# Substitutions in a nanobody against ribosomal protein bS6

The target is small ribosomal subunit protein bS6 from Bacillota.

Target sequence: MRAYELMYIIRPDLDDEAINDVIEKFNQLIANNGGEVVNVNRWGKRRLAYEIDDYREGYYVLEHFNGEPATERELERVLKITDAIIRHLITKKE

Starting nanobody, numbered sequentially along the chain: QVQLVETGGGLVQAGGSLRLSCATSGFIGYILAKGWYRQAPGKERELVASIDTFGYINYADSVKGRFTISRDNAKNTISLEMNSLKPDDTAVYYCNIDTMGDEQIQNWGQGTQVTVSS

Modelled complex:
């Protein structure tokens, strides 16, 4: 397993329950694809430095997970196609 | 202790070019964005250009097409290439960082003076 960091921004117009469902979805996706979530840090809604797709704020999430290259590939794929995700970045930490 | 050091300012004729550089050091944690700001006498400081951790770049409308921000992660620097300079670009230029944390950090350097003569 390799150590990874995931940062992503969720649309701010979702309610708390929907935000929780998005976070749970990606945590389950990691687990179902050979990974293990190490921690989840919910930074919450923050004002963006500039407007993104007509949003002036977003809900920031920072996660650390362990996984395989296949874990990262599937996570990247699903993040790209999830409408609730404004931005994402996966970084390998080794 | 975050340190921000701006260099590259000077006096230039209208239509000219300058390249500013900003070295950052001493920060540990998550930087969300780095940016260039400017403040002319009697005006509030304004954002000129920024580049965020996701690689997205934003410019003030007044500088689009003329200014280019770039980042060199190996040297922990950002740069601002300024072309087609106008007298209205005269200001002290600052760099700064936006961080993920519990408090907003105001860590302005000394700035570098840019003066554009007509």

All structures and binding outcomes here come from a structure prediction model, and none is measured experimentally.

## Y30Q, F54Y and M100L

The mutant combining Y30Q, F54Y and M100L is predicted to bind far more weakly than the starting design. Originally, Tyr30 in CDR1 hydrogen-bonds to target Glu5 and His64, Phe54 in CDR2 covers a largely hydrophobic patch, and Met100 in CDR3 rests against target Trp43 and Tyr60. The mutant cannot be placed reliably, and no single substitution can be blamed.

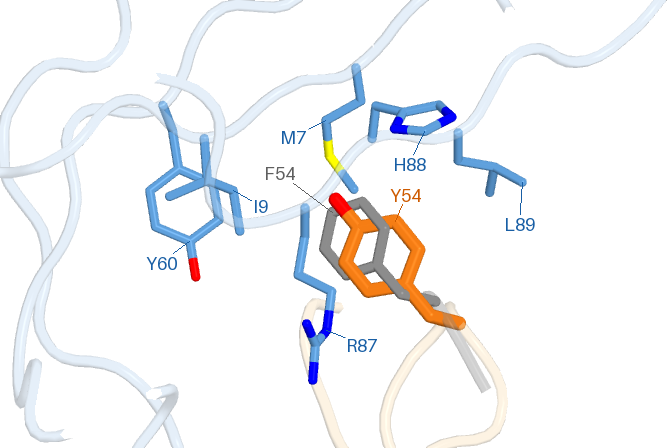
F54Y near target Met7, Ile9 and Leu89, with the old side chain gray, the new one orange and target residues blue. In every panel, a dashed line is a polar contact in that particular model; the text goes by what most predictions agree on, which may be fewer bonds.

## F54V

F54V alone also underperforms the starting design by a wide margin in silico. Phe54 lies across the target's strand residues Met7, Ile9, Arg87, His88 and Leu89, whereas valine yields no dependable complex. Although hydrophobic, valine is probably too short to cover this patch.

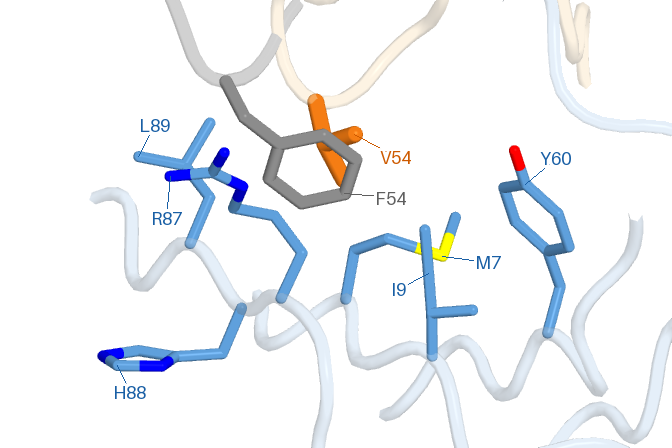
F54V beside target Met7, Ile9, Arg87, His88 and Leu89.

## I105T

With I105T in CDR3, the nanobody is predicted to bind more tightly and becomes the running best. Neither side chain steadily touches the target, suggesting an indirect effect. Neighbouring Gln104 gains packing against target Arg47 and a hydrogen bond to its backbone. Meanwhile, Tyr30 loses its bond to target His64, Leu32 its packing against target Tyr60, and Asp98 its salt bridge to target Arg46.

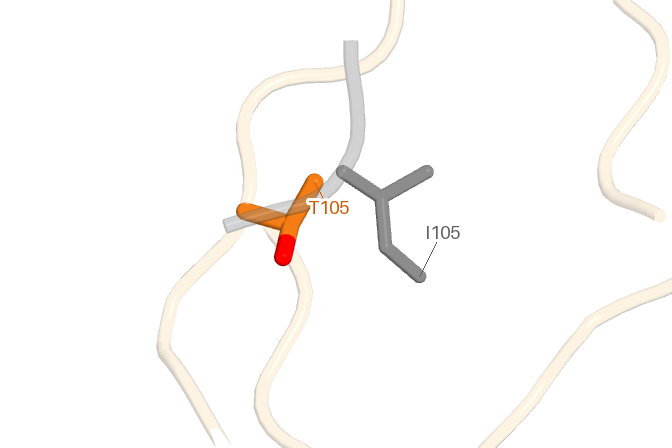
I105T, with no target residue near enough to draw.

## L32T

L32T in CDR1 underperforms the running best in silico. Leucine grazes target Trp43 and Tyr60, and threonine grazes target Met7 and Tyr60. Although binder Met100 gains packing against Tyr60, the smaller, polar threonine may suit these hydrophobic surroundings less well.

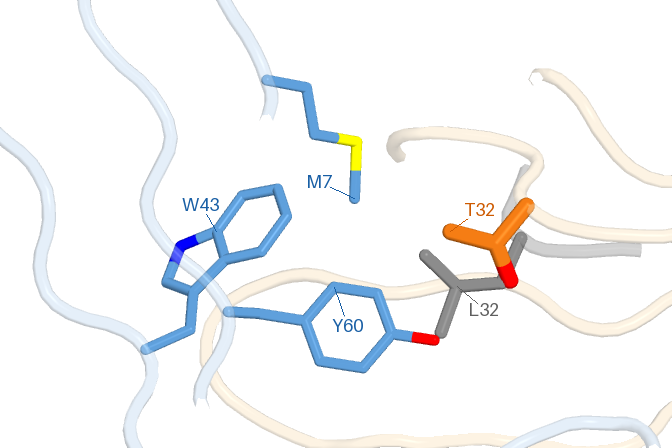
L32T among target Met7, Trp43 and Tyr60.

## I57E, M100F and Q104R

Weaker binding is predicted for I57E, M100F and Q104R together. Position 57 makes no steady contact either way, and Phe100 preserves methionine's packing against target Trp43 and Arg46. Arg104 loses glutamine's hold on target Arg47, possibly through charge repulsion, though its effect is not isolated. Binder Tyr30 also stops packing against target Glu5.

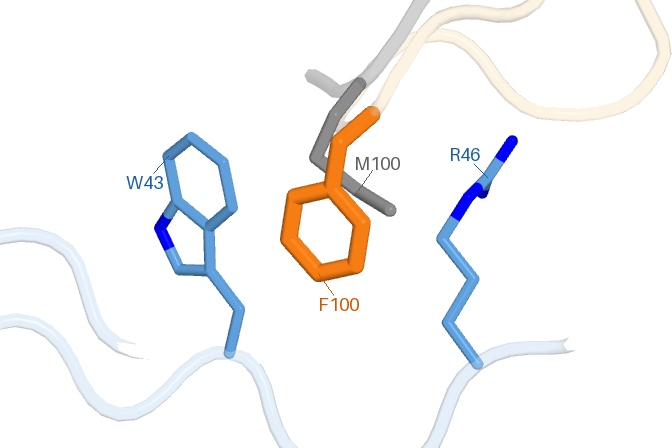
M100F beside target Trp43 and Arg46.

## S50G, I57Y and D98N

The mutant carrying S50G, I57Y and D98N outperforms the running best in silico, and all three are carried forward. In CDR2, position 50 still only brushes target Tyr50, and position 57 remains without a steady partner. In CDR3, the light contact of position 98 shifts from target Arg47 to Ala49. Gln104 loses its packing against target Arg47, but framework Leu47 now meets target Tyr50, perhaps because glycine leaves room.

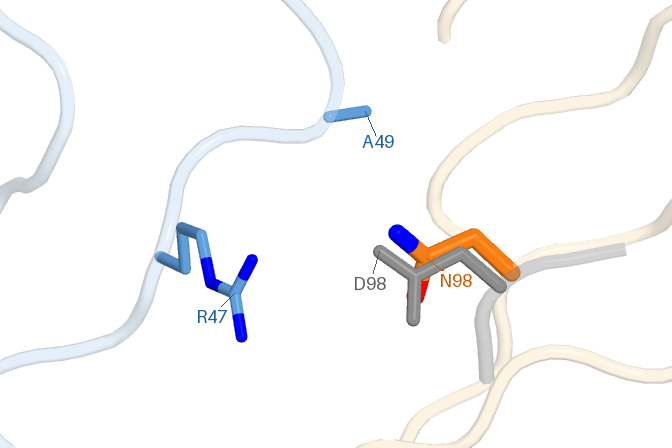
D98N near target Arg47 and Ala49.

## A33V, G50S and N98E

Adding A33V, G50S and N98E gives a mutant predicted to bind much more weakly. Ala33 in CDR1 lies against target Tyr50, but valine meets target Ala49 instead, and positions 50 and 98 lose their faint contacts. Binder Leu32 and Leu47 also stop packing against target Met7 and Tyr50, respectively. The larger side chains may collectively crowd the target's Tyr50 loop.

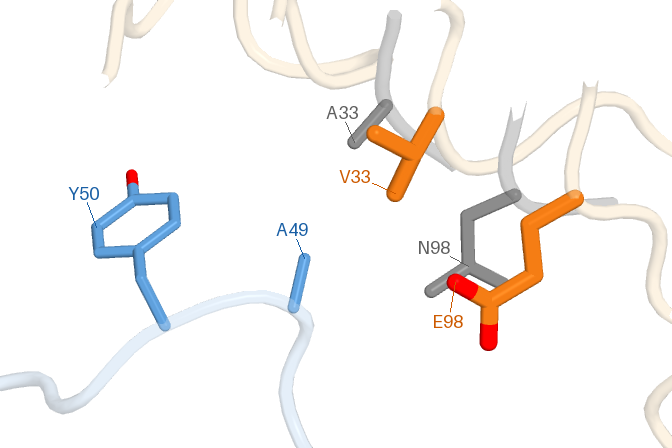
A33V and N98E beside target Ala49 and Tyr50.

## G35K, I51Y and M100S

In silico, the combination of G35K, I51Y and M100S underperforms the running best. Positions 35 and 51 only skim the target loop before and after. Ser100 still meets target Trp43 but trades packing against target Arg46 for a backbone hydrogen bond, which Thr99 also gains. These bonds may not offset the loss of Leu47's contact with target Tyr50 and Gln104's bond to target Arg47.

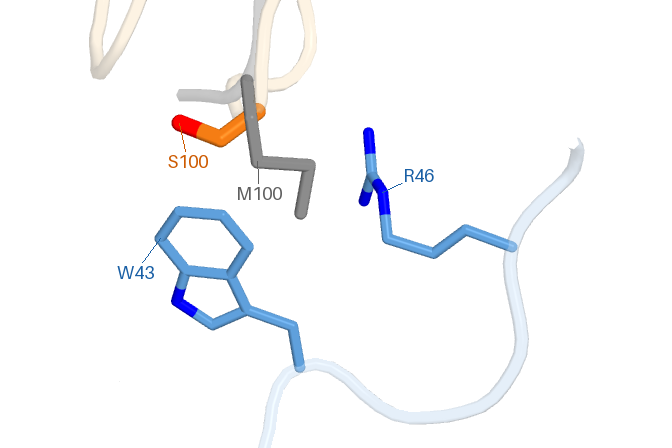
M100S next to target Trp43 and Arg46.

## Y30I, L32F and G50Y

Y30I, L32F and G50Y together sharply weaken predicted binding. In the running best, Tyr30 hydrogen-bonds to target Glu5, and both it and Leu32 lie against target Met7. Isoleucine cannot form that bond, and the new rings may cause crowding, but the mutant's placement is too uncertain to tell.

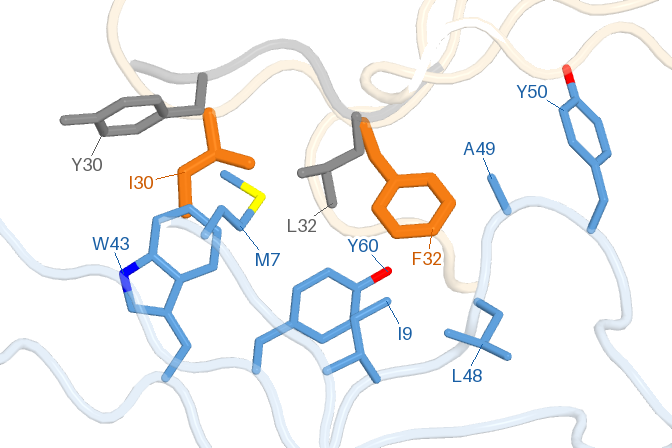
Y30I and L32F laid onto the earlier design's pose, near target Met7, Trp43 and Tyr60.

## K34V, F54E and M100L

The K34V, F54E and M100L mutant underperforms heavily in silico, with no reliable binding arrangement. Beforehand, Lys34 makes a backbone hydrogen bond to target Tyr50, and Met100 meets target Trp43 and Arg46. Putting a charge on Phe54's hydrophobic patch is a plausible cause, consistent with the sensitivity seen in F54V, but the other substitutions may contribute.

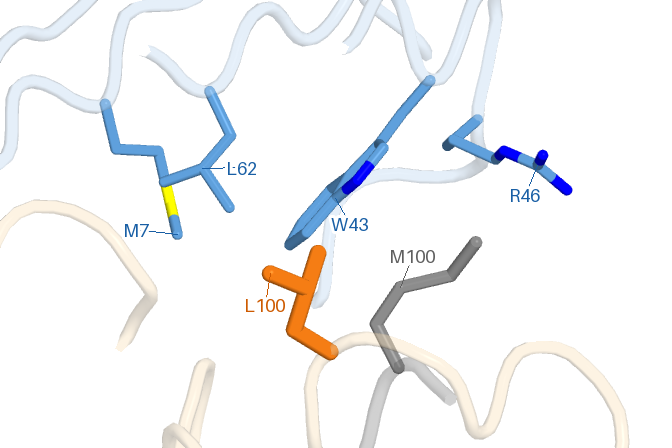
M100L laid onto the earlier design's pose, near target Trp43 and Arg46.

## Y30N

The single mutant Y30N is predicted to bind more weakly. Tyrosine hydrogen-bonds to target Glu5 and nestles against Glu5, Met7, Trp43 and Leu62, while asparagine keeps only the Trp43 contact. A short polar side chain apparently lacks the necessary reach and surface.

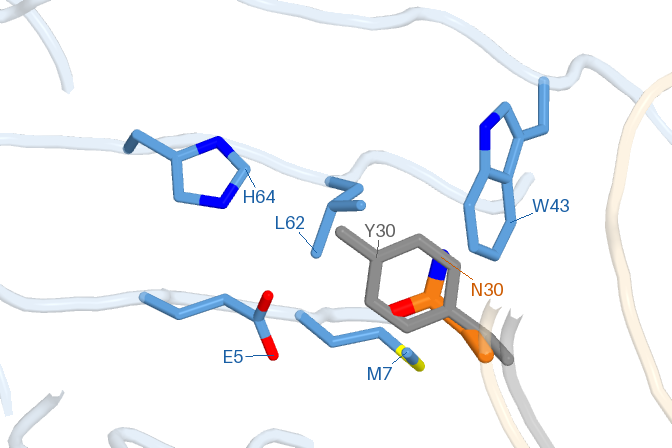
Y30N among target Glu5, Met7, Trp43 and Leu62.

## N58Y

N58Y in CDR2 outperforms the running best in silico and is retained. Both asparagine and tyrosine rest against target Tyr50, so the contacts alone do not explain the gain. The ring may offer a better-matched packing surface.

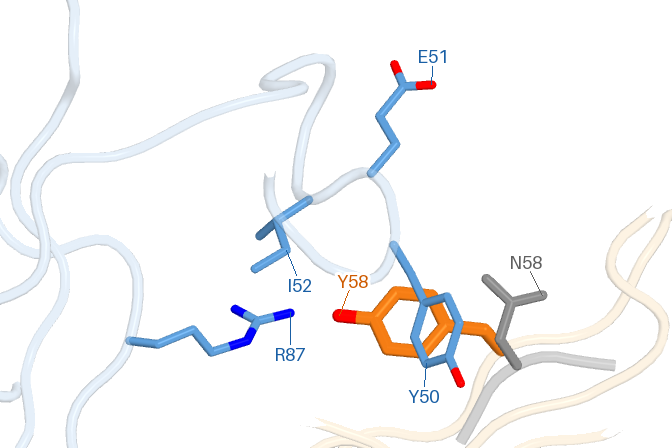
N58Y near target Tyr50, Glu51, Ile52 and Arg87.

## G50S

Restoring serine with G50S weakens predicted binding. Either residue only grazes target Tyr50. With serine, however, binder Asp52 gains a hydrogen bond to that tyrosine, while Ala33 loses its packing and Lys34 its backbone bond to it. Glycine probably lets the target loop settle against CDR1.

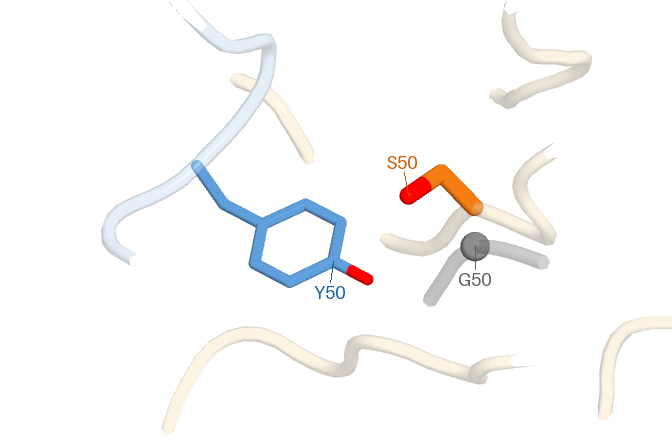
G50S beside target Tyr50.

## Y30H, I51V and N98G

With Y30H, I51V and N98G, the nanobody is predicted to bind far more weakly. His30 keeps the bond to target Glu5 and most of tyrosine's packing, Val51 gains a backbone bond to target Tyr50, and Gly98 loses asparagine's packing against target Ala49. These modest changes do not readily explain so large a drop.

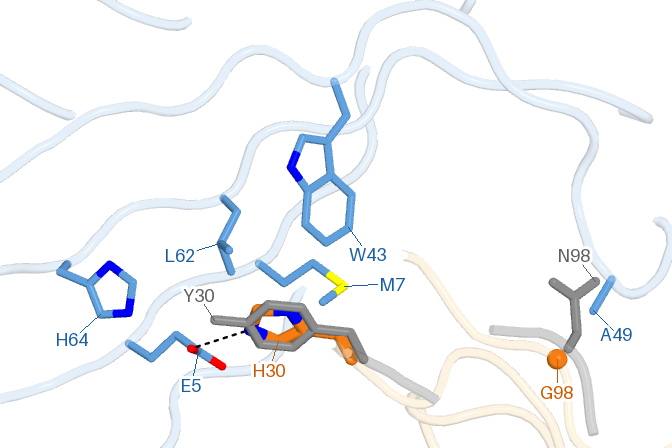
Y30H and N98G with target Glu5, Trp43 and Ala49.

## N98D

The reversion N98D underperforms the running best in silico. Asparagine sits against target Ala49, whereas aspartate has no steady partner. Binder Phe54 gains contact with target Tyr60, but Ala33 and Lys34 lose their hold on target Tyr50. Since the two side chains are similar in size, the neutral amide appears to suit this site better than a negative charge.

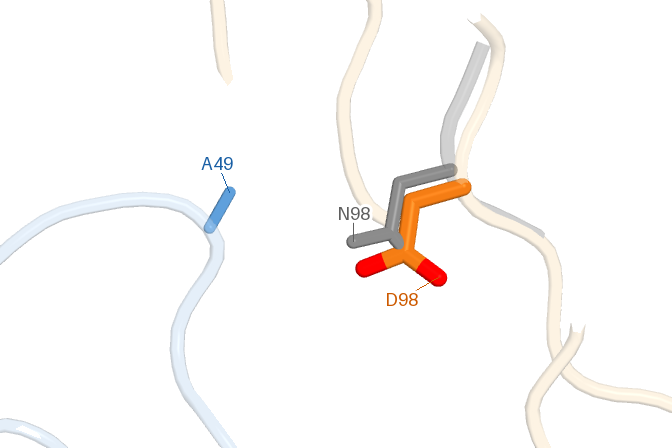
N98D beside target Ala49.

## Y56F

Y56F in CDR2 leaves predicted binding about the same, and the running best keeps tyrosine. Both rings lie against target Arg87, to which binder Tyr58 gains a hydrogen bond in the mutant. The hydroxyl at position 56 seems dispensable.

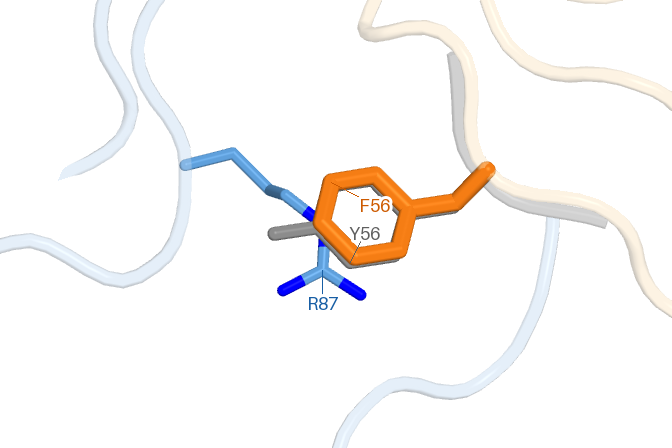
Y56F next to target Arg87.

## Y58W

The Y58W mutant is predicted to bind much more weakly. Tryptophan still meets target Tyr50, but binder Ala33 and Lys34 lose their contacts with that residue, while Asp52 and the Tyr56 backbone gain hydrogen bonds to it. The larger ring may shift the target loop away from CDR1.

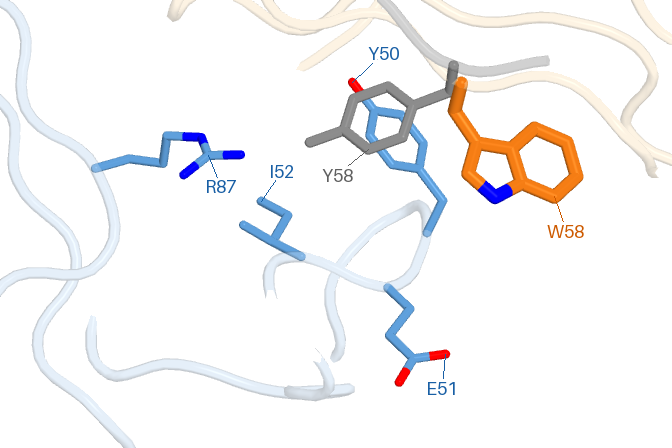
Y58W near target Tyr50, Glu51, Ile52 and Arg87.

## The final design and what the target favors

The best design overall carries S50G, I57Y, N58Y, D98N and I105T. It is predicted to bind far more tightly than the starting nanobody, with moderate confidence in the modelled interface.

Final sequence: QVQLVETGGGLVQAGGSLRLSCATSGFIGYILAKGWYRQAPGKERELVAGIDTFGYYYYADSVKGRFTISRDNAKNTISLEMNSLKPDDTAVYYCNINTMGDEQTQNWGQGTQVTVSS

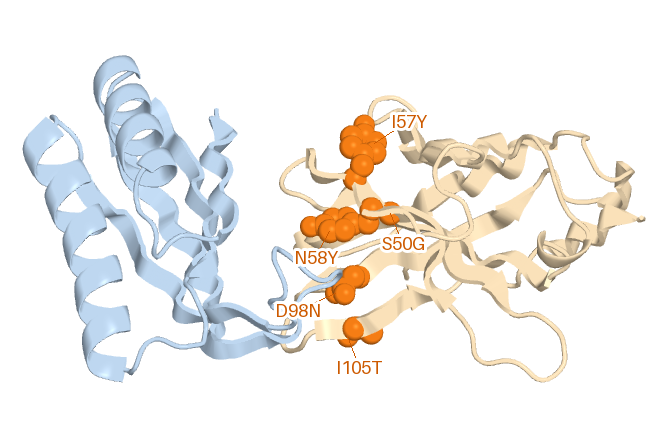
The final complex, with the target pale blue, the binder pale orange and side chains that differ from the start as orange spheres.

On the target's strands, the predictions favor aromatic anchors from the binder: Phe54 over the Met7, Ile9 and Leu89 patch, and Tyr30 against Met7, Trp43 and Leu62 with a hydrogen bond to Glu5. Hydrophobic Leu32 is preferred to threonine. Met100 covers target Trp43 and Arg46, and Gln104 bonds to the backbone of target Arg47, although neither is varied alone. Threonine is favored over isoleucine at 105, and either tyrosine or phenylalanine serves at 56.

At the target's loop, they favor surrounding Tyr50 with binder Ala33, Leu47, Tyr58 and the Lys34 backbone, with glycine at binder position 50 and neutral Asn98 against target Ala49. They argue against shrinking the aromatic anchors, and against serine at 50, aspartate at 98 or tryptophan at 58. Each of those last three costs the CDR1 contacts with target Tyr50 and weakens predicted binding despite new contacts elsewhere.